# Side-chain swaps in a minibinder against a Burkholderiaceae antirestriction protein

Target, the antirestriction protein (possibly one domain of it): MMPITVTKVSDAQRLNFLPSMFGSTMMRAEALLFNYAEQLAPDSYRGGYWDYYKTSNDTGYAAPSTPERYKLAVQGNGFEGEMSNDAAGIVFTLYVFNQLCHQTHARGLHELSEELADRYYALREYAMQHAERGLILHAID

Starting binder, 67 residues: MSEEALELVDLFFALIERGGNDGGLDFDDPDAEDFLEKFEEAWEEFVSEGSKEAIEELERLMRRYRR

Co-folded model of the target and the binder:
């Protein structure tokens, strides 16, 4: 299995990130990213700038640039833990892909739903090689 | 993605940024939900067909959402 590489999206290319990852649901995706950060990390997330990242296996994620450490609490699975802002961003983005995949499927947007599902699993594959994989995988369980 | 689509994306996110610090959209607001559904349908039609009608609908939705 080849290593998955990640590249930070440049300022010049930021405009393309959300539509390339989320298609027509790009605005819902941005709002959901903010909402999941507030919901899962209410003691850490205070708004601010988000960096965008693309992976070599055709997916990506967004991560808050501040603070550098995120305390997450996931009520549904009992996870409580602290991770980097990069790892937290992967968690938030996995939740967004999952929710939008379900929503678009229910609305009959099956092609978009399949694309979102593919990006979810590709990002999960990247998460499995991440230094904080134990925390990420537990948070999304 | 076409240059027209990228210009609309730029306008949409500028509009959202101007409307609120954290994206400005409230999923519990039925006006925001109605806008999002109509935008998403018009966007899917634009991507699949590239029609002038779809672009005009997206522009009209933006004007209505701003006020």

The site centered on a helical stretch of the target where Met26 and Met27 offered nonpolar surface beside the charged Arg28. Binder Phe12, Leu25, Phe35, Leu36 and Phe39 gathered around target Met27, while binder Glu33 and Glu40 formed salt bridges with target Arg28. The binder's first helix also leaned on target Leu15 and Leu18.

None of these binders was made or assayed, and all structures and binding effects were computed. Each mutant was built on the best design so far, and its swaps were carried forward only where stated.

## The outer helices

Glu4 to Lys with Arg63 to Asp was predicted to be strongly favorable for binding. Position 4, in helix 1, had no steady target contact in either form. In helix 3, Asp63 settled against target Leu15, which Arg63 had not engaged, and the binder shifted. Binder Val9 and Asp10 left target Leu15, and Arg66 replaced Phe13 against target Leu18. The binder's own Leu15 reached target Met27, and its Leu25 backbone hydrogen-bonded to target Asn35. The gain may have come from this reseating, though neither swap was isolated. Both were kept.

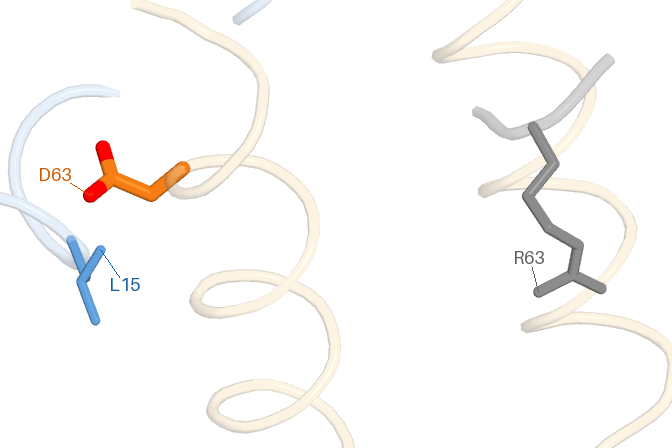
Arg63 to Asp beside target Leu15, with the old binder laid onto the new pose, the old side chain gray, the new one orange and target residues blue. Here and below, any dashes link polar atoms that lie close in one sampled model; the text counts only contacts that most of the models share.

## The loop and the hydrophobic center

Against the best design so far, Phe12 to His with Gly19 to Tyr lost heavily on predicted binding. Phe12, in helix 1, had rested on target Met27, whereas loop residue Gly19 had no steady partner. The mutant could not be placed reliably on the target. A more polar ring may have suited methionine poorly, but the two swaps could not be separated.

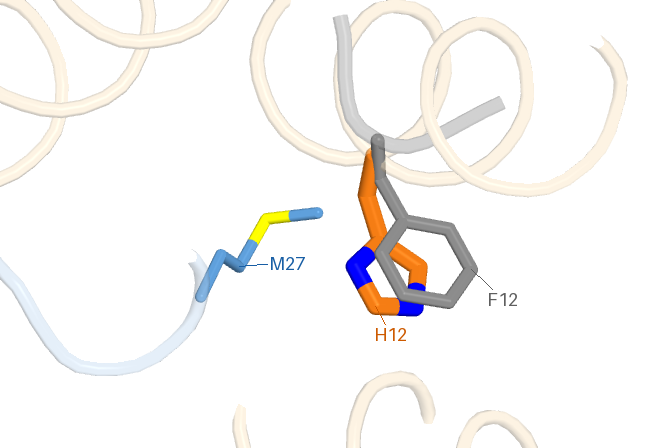
Phe12 to His beside target Met27.

Leu25 to Lys with Phe27 to Leu made a much looser binder in the prediction. Both sat in the loop after helix 1. Lys25 retained the contact with target Ala31 and the backbone hydrogen bond to target Asn35. Leu27 still met target Ala31 and Leu32, and added Asn35. The contacts therefore did not explain the loss, although a charge and a smaller side chain may have fitted this nonpolar patch less well.

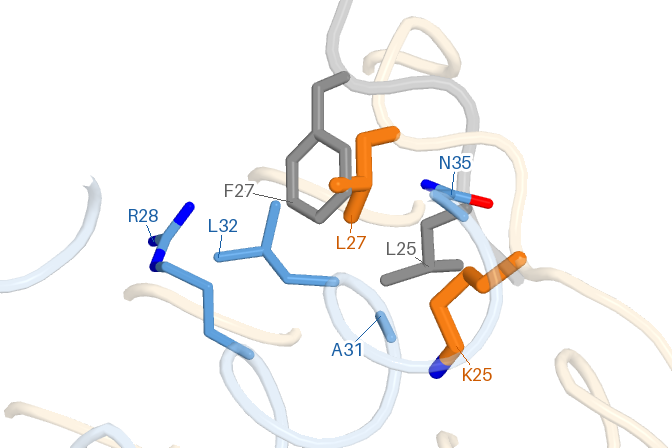
Leu25 to Lys and Phe27 to Leu with target Arg28, Ala31, Leu32 and Asn35.

The modelled interaction of the mutant carrying Phe39 to His and Arg60 to Glu lost a great deal of strength. Phe39, in helix 2, had covered target Met26 and Met27, and Arg60, in helix 3, had lain against target Leu15. No dependable pose emerged. Weaker packing on the methionines was a plausible cause, as was the charge reversal.

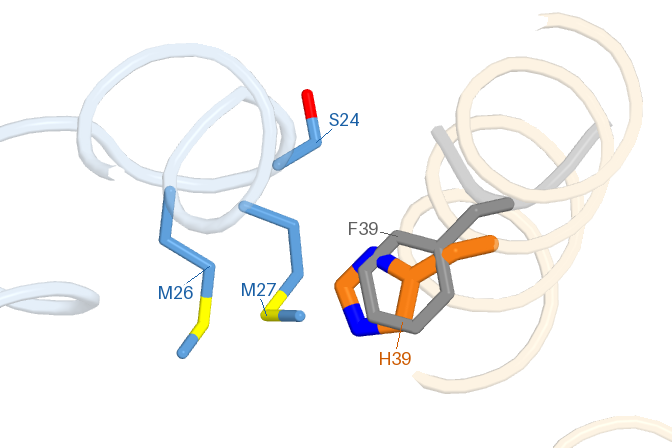
Phe39 to His with target Ser24, Met26 and Met27.

With Leu25 to Glu and Phe27 to Tyr, the complex was expected to form far less readily. Both original side chains had touched target Ala31, with Phe27 also on target Leu32, and the mutant's placement was uncertain. A carboxylate and a hydroxyl are costly to bury without partners, which may have mattered here.

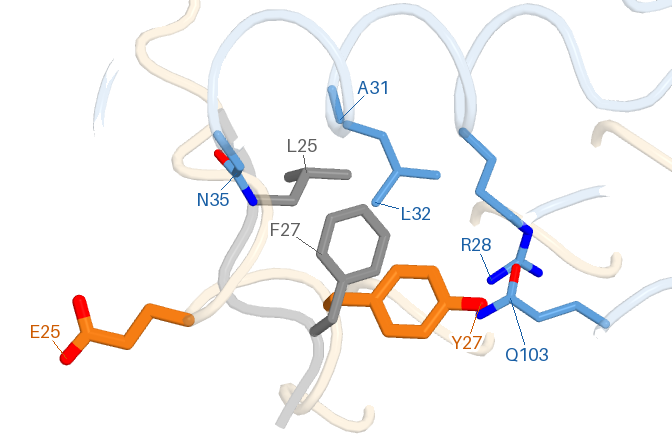
Leu25 to Glu and Phe27 to Tyr, laid onto the earlier pose, near target Arg28, Ala31, Leu32 and Asn35.

The predicted effect on affinity of Leu25 to Gly with Glu37 to Leu was severely detrimental. Gly25 preserved the backbone hydrogen bond to target Asn35 but had no side chain to set against target Ala31. Position 37, in helix 2, only grazed target Arg28 and Arg107 before and after. Lost packing and a floppier loop seemed likely causes, though removing an acid near two arginines could have contributed.

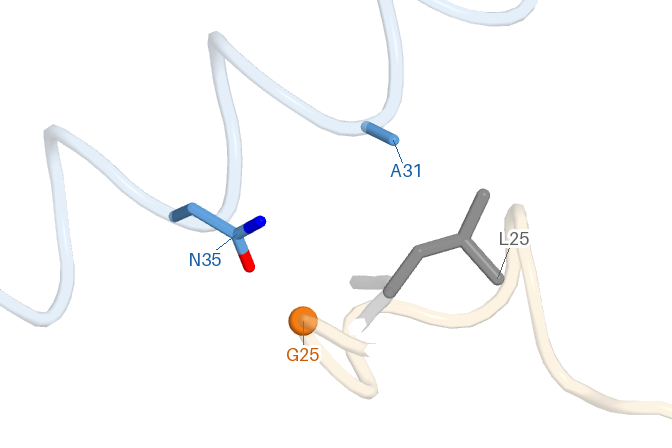
Leu25 to Gly with target Ala31 and Asn35.

## The target's arginine pair

Glu40 to His with Glu59 to Tyr was computed to be highly unfavorable for binding. Glu40, in helix 2, had formed salt bridges with target Arg28 and Arg107 while resting on target Ser24 and Thr25. Glu59, in helix 3, had touched target Pro19. The mutant had no trustworthy pose, perhaps because a mostly neutral histidine could not replace those charge pairs.

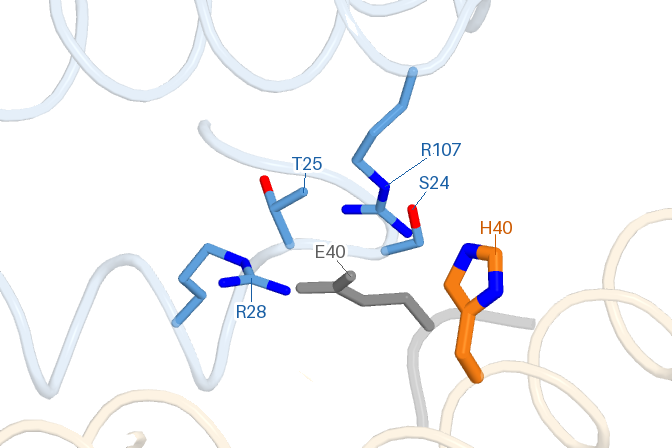
Glu40 to His, laid onto the earlier pose, with target Ser24, Thr25, Arg28 and Arg107.

Gly23 to Tyr with Glu40 to Tyr lost to the best design so far by a wide margin in predicted binding. Loop residue Gly23 had only brushed target Ala31 and Phe34. Again the binding geometry was unresolved. Both mutants lacking Glu40 had fared badly, suggesting that the arginines favored an acid there, although each carried a second swap.

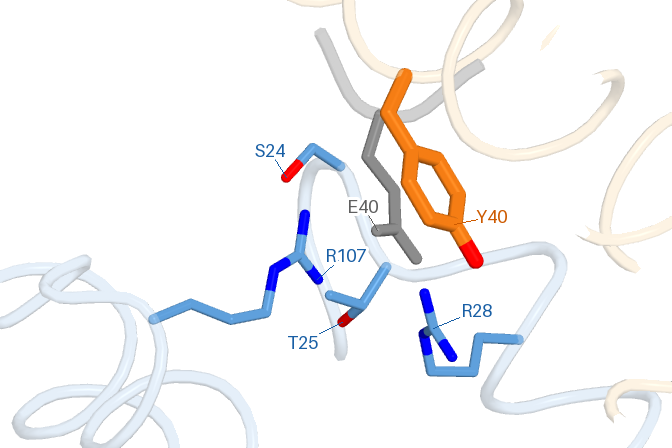
Glu40 to Tyr, laid onto the earlier pose, with target Ser24, Thr25, Arg28 and Arg107.

## Helix 3 and the target's methionines

Binder Leu15 to Ile with Glu59 to Leu was predicted to make a much tighter binder. Ile15, in helix 1, stayed on target Met27. Where Glu59 had met only target Pro19, Leu59 spanned target Leu15, Pro19 and Met26, and binder Met62 also reached that methionine. A hydrocarbon side chain probably matched this greasy patch better than an acid, though Ile15 may have helped. Both swaps were carried forward.

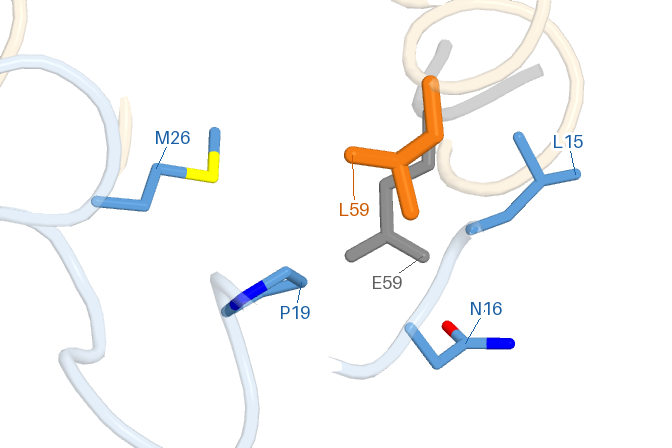
Glu59 to Leu with target Leu15, Asn16, Pro19 and Met26.

After Leu36 to Gln and Phe39 to Asn, the modelled interaction weakened sharply. In helix 2, Leu36 had lain on target Met27 and Arg28, and Phe39 on target Met26 and Met27. No convincing complex was found. Two polar amides presumably made a poor cover for the methionines.

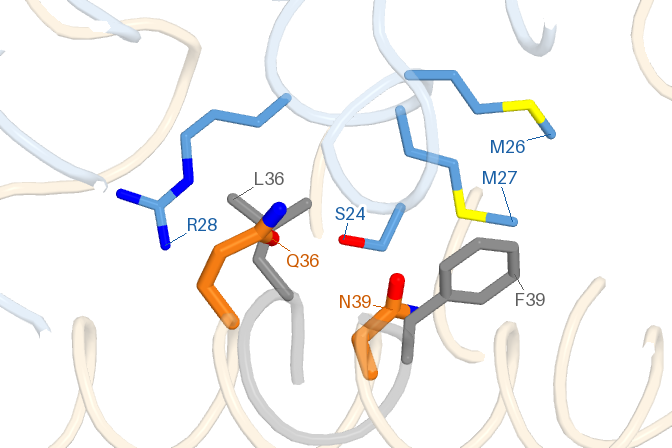
Leu36 to Gln and Phe39 to Asn with target Ser24, Met26, Met27 and Arg28.

Given Leu59 to Arg and Asp63 to Pro, the complex was predicted to form much less readily. Arg59 held on to target Pro19 but lost target Leu15 and Met26, and Pro63 scarcely reached target Leu15. Binder Arg60 and Met62 also lost their contacts with this patch. Charge on a nonpolar surface and proline's disruption of helix 3 were both reasonable explanations.

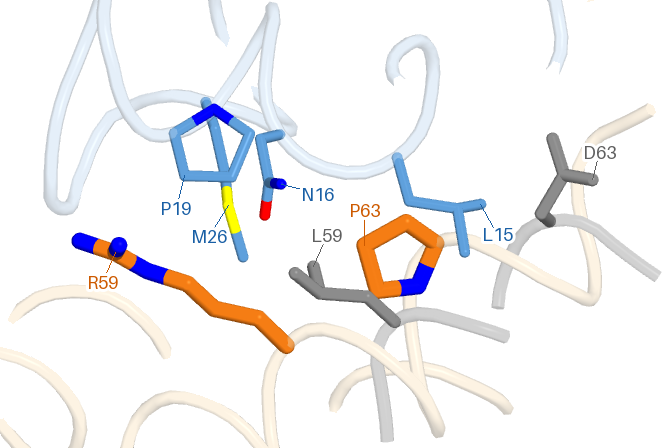
Leu59 to Arg and Asp63 to Pro with target Leu15, Asn16, Pro19 and Met26.

The expected effect on affinity of Asp22 to Arg with Leu36 to Glu was detrimental. Loop position 22 stayed peripheral, trading faint contacts with target Phe34, Tyr45 and Gly47 for one with target Glu38. Glu36 remained against target Arg28 but left Met27, and binder Leu25 lost its hold on target Ala31 and Asn35. An acid beside the arginine apparently did not compensate for the lost packing.

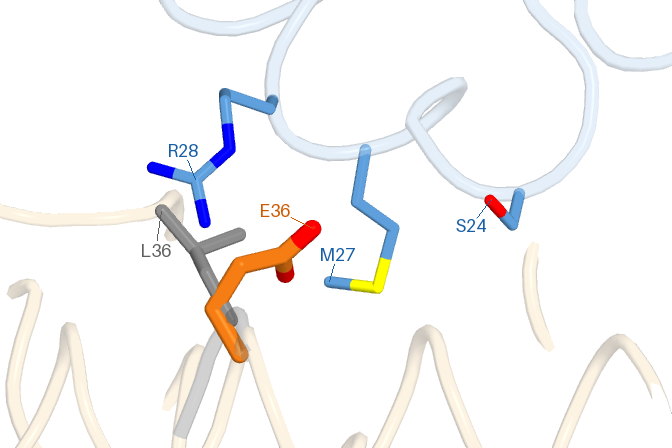
Leu36 to Glu with target Ser24, Met27 and Arg28.

## The loop and the rim of the site

Asn21 to Gly with Glu56 to Asn was unfavorable for predicted binding. Loop position 21 had no steady contact either way, and position 56, in helix 3, gave up only a glancing touch on target Leu15. Elsewhere, binder Phe35 replaced Ile15 on target Met27, and the Leu25 backbone bond to target Asn35 disappeared. The swapped residues' own contacts explained little.

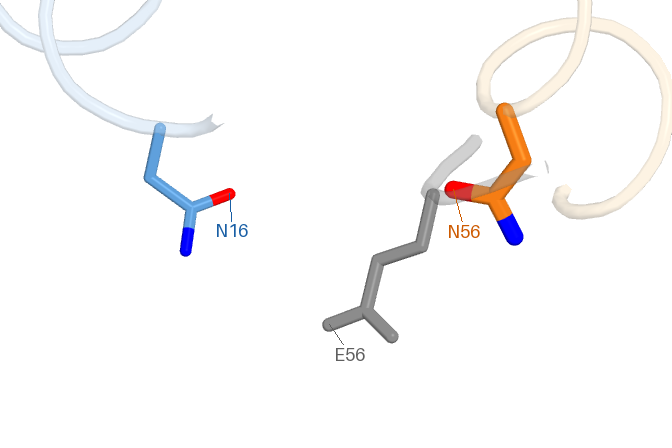
Glu56 to Asn near target Asn16.

Against the best design so far, Gly23 to Asn with Leu59 to Ile lost on computed binding. Asn23 only skimmed target Phe34 and Glu38. Ile59 kept target Leu15 and Pro19 but missed Met26, so side-chain shape may have mattered as well as hydrophobicity. The loss came despite new hydrogen bonds from binder Asp22 to target Tyr45 and Gly48.

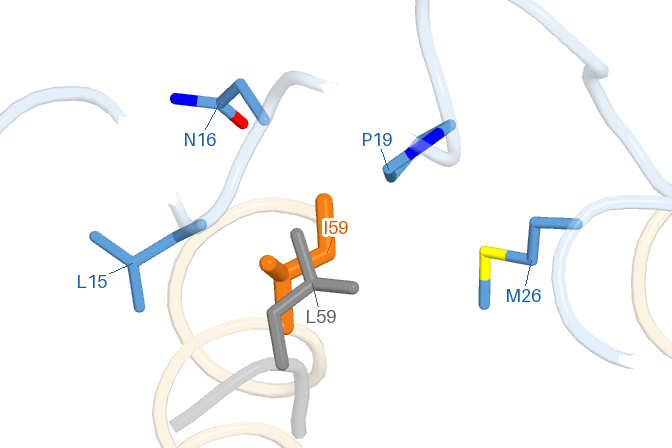
Leu59 to Ile with target Leu15, Asn16, Pro19 and Met26.

Val9 to Leu with Gly19 to Tyr made a tighter binder in the prediction. Position 9, in helix 1, had no steady contact before or after. Unlike glycine, Tyr19 lay against target Glu30 and Phe34 and hydrogen-bonded to that glutamate. Binder Asp22 and Gly24 gained backbone hydrogen bonds to target Tyr45 and Asn35, respectively. These loop contacts seemed to outweigh losses in helix 3, where Leu59 and Met62 left target Met26 and Arg60 left target Leu15. The result also cast suspicion on His12 in the earlier Tyr19 mutant, although the backgrounds differed. Both swaps were kept.

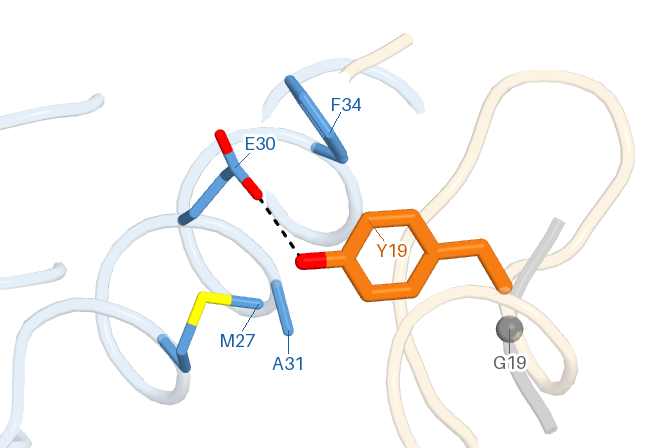
Gly19 to Tyr with target Met27, Glu30, Ala31 and Phe34.

The computed interaction of the mutant with Tyr19 to Leu and Glu37 to Asp lost much of its strength. Its pose could not be settled. Glu37 had been marginal to target Arg28 and Arg107, so the likelier cause was leucine's lack of the ring and hydroxyl that had engaged target Glu30 and Phe34.

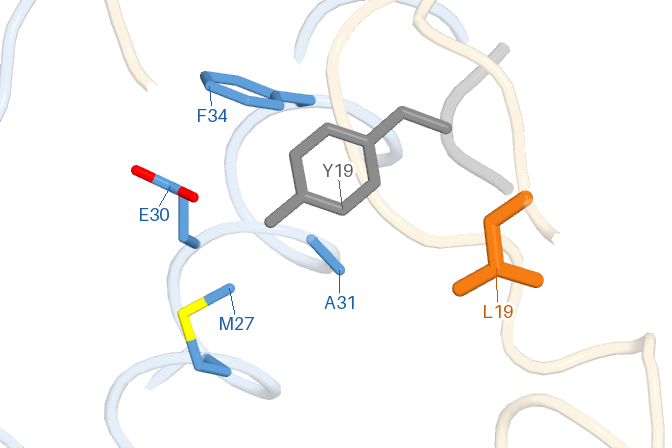
Tyr19 to Leu, laid onto the earlier pose, with target Met27, Glu30, Ala31 and Phe34.

For Asp22 to Leu with Glu37 to Leu, the predicted effect on affinity was detrimental. Asp22 had lain along target Tyr45, Arg46 and Gly47. Leu22 instead sat on target Met27, Glu30, Ala31 and Phe34, while binder Tyr19 lost its contacts there. Leu37 came to rest on target Arg107. The new loop leucine appeared to compete with the tyrosine for the same surface.

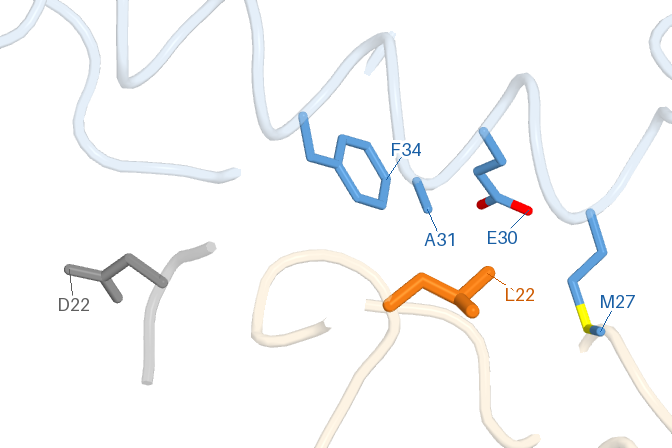
Asp22 to Leu, with the old binder laid onto the new pose, near target Met27, Glu30, Ala31 and Phe34.

Ala14 to Lys with Glu56 to Asp was modelled as unfavorable for binding. Position 14, in helix 1, stayed out of steady contact, and Asp56 just reached target Asn16. Binder Tyr19 lost its packing on target Glu30, as did Asp22 on target Arg46. Any link between these losses and the swaps was unclear.

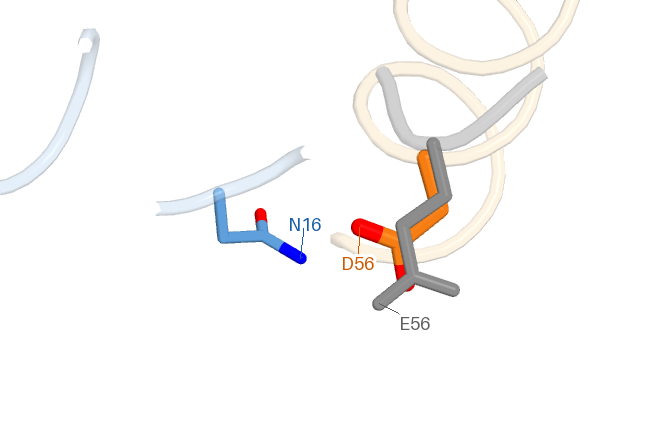
Glu56 to Asp near target Asn16.

## The whole interface

The best design overall combined Glu4 to Lys, Val9 to Leu, Leu15 to Ile, Gly19 to Tyr, Glu59 to Leu and Arg63 to Asp. It was predicted to bind far better than the start, with a confidently modelled interface.

Final binder: MSEKALELLDLFFAIIERYGNDGGLDFDDPDAEDFLEKFEEAWEEFVSEGSKEAIEELLRLMDRYRR

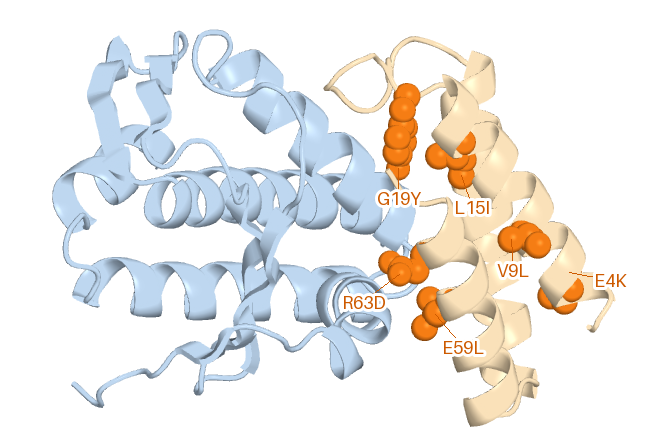
The final complex, with the target pale blue, the binder pale orange and side chains that differ from the start as orange spheres.

The predictions favored a nonpolar cover over target Met26 and Met27, supplied by binder Phe12, Ile15, Leu36, Phe39 and Trp43. Beside it they favored an acid at binder position 40, bridging target Arg28 and Arg107. Binder Glu33 and Glu44 added polar contacts with target Arg28 and Ser24, respectively, though they, like Trp43, were never varied.

In the binder's loop, the preferred arrangement put Leu25 and Phe27 on the patch at target Ala31 and Leu32, Tyr19 against target Glu30 and Phe34, and Asp22 along target Tyr45 to Gly47, with backbone hydrogen bonds to target Asn35. In helix 3, leucine was the favored residue at position 59, facing target Leu15 and Pro19.

Because the swaps came in pairs, each single-position preference remained an inference. Taken together, the predictions argued against polar or charged replacements at the nonpolar contacts, removal of Glu40, proline within helix 3, and a greasy residue at position 22 that could displace Tyr19.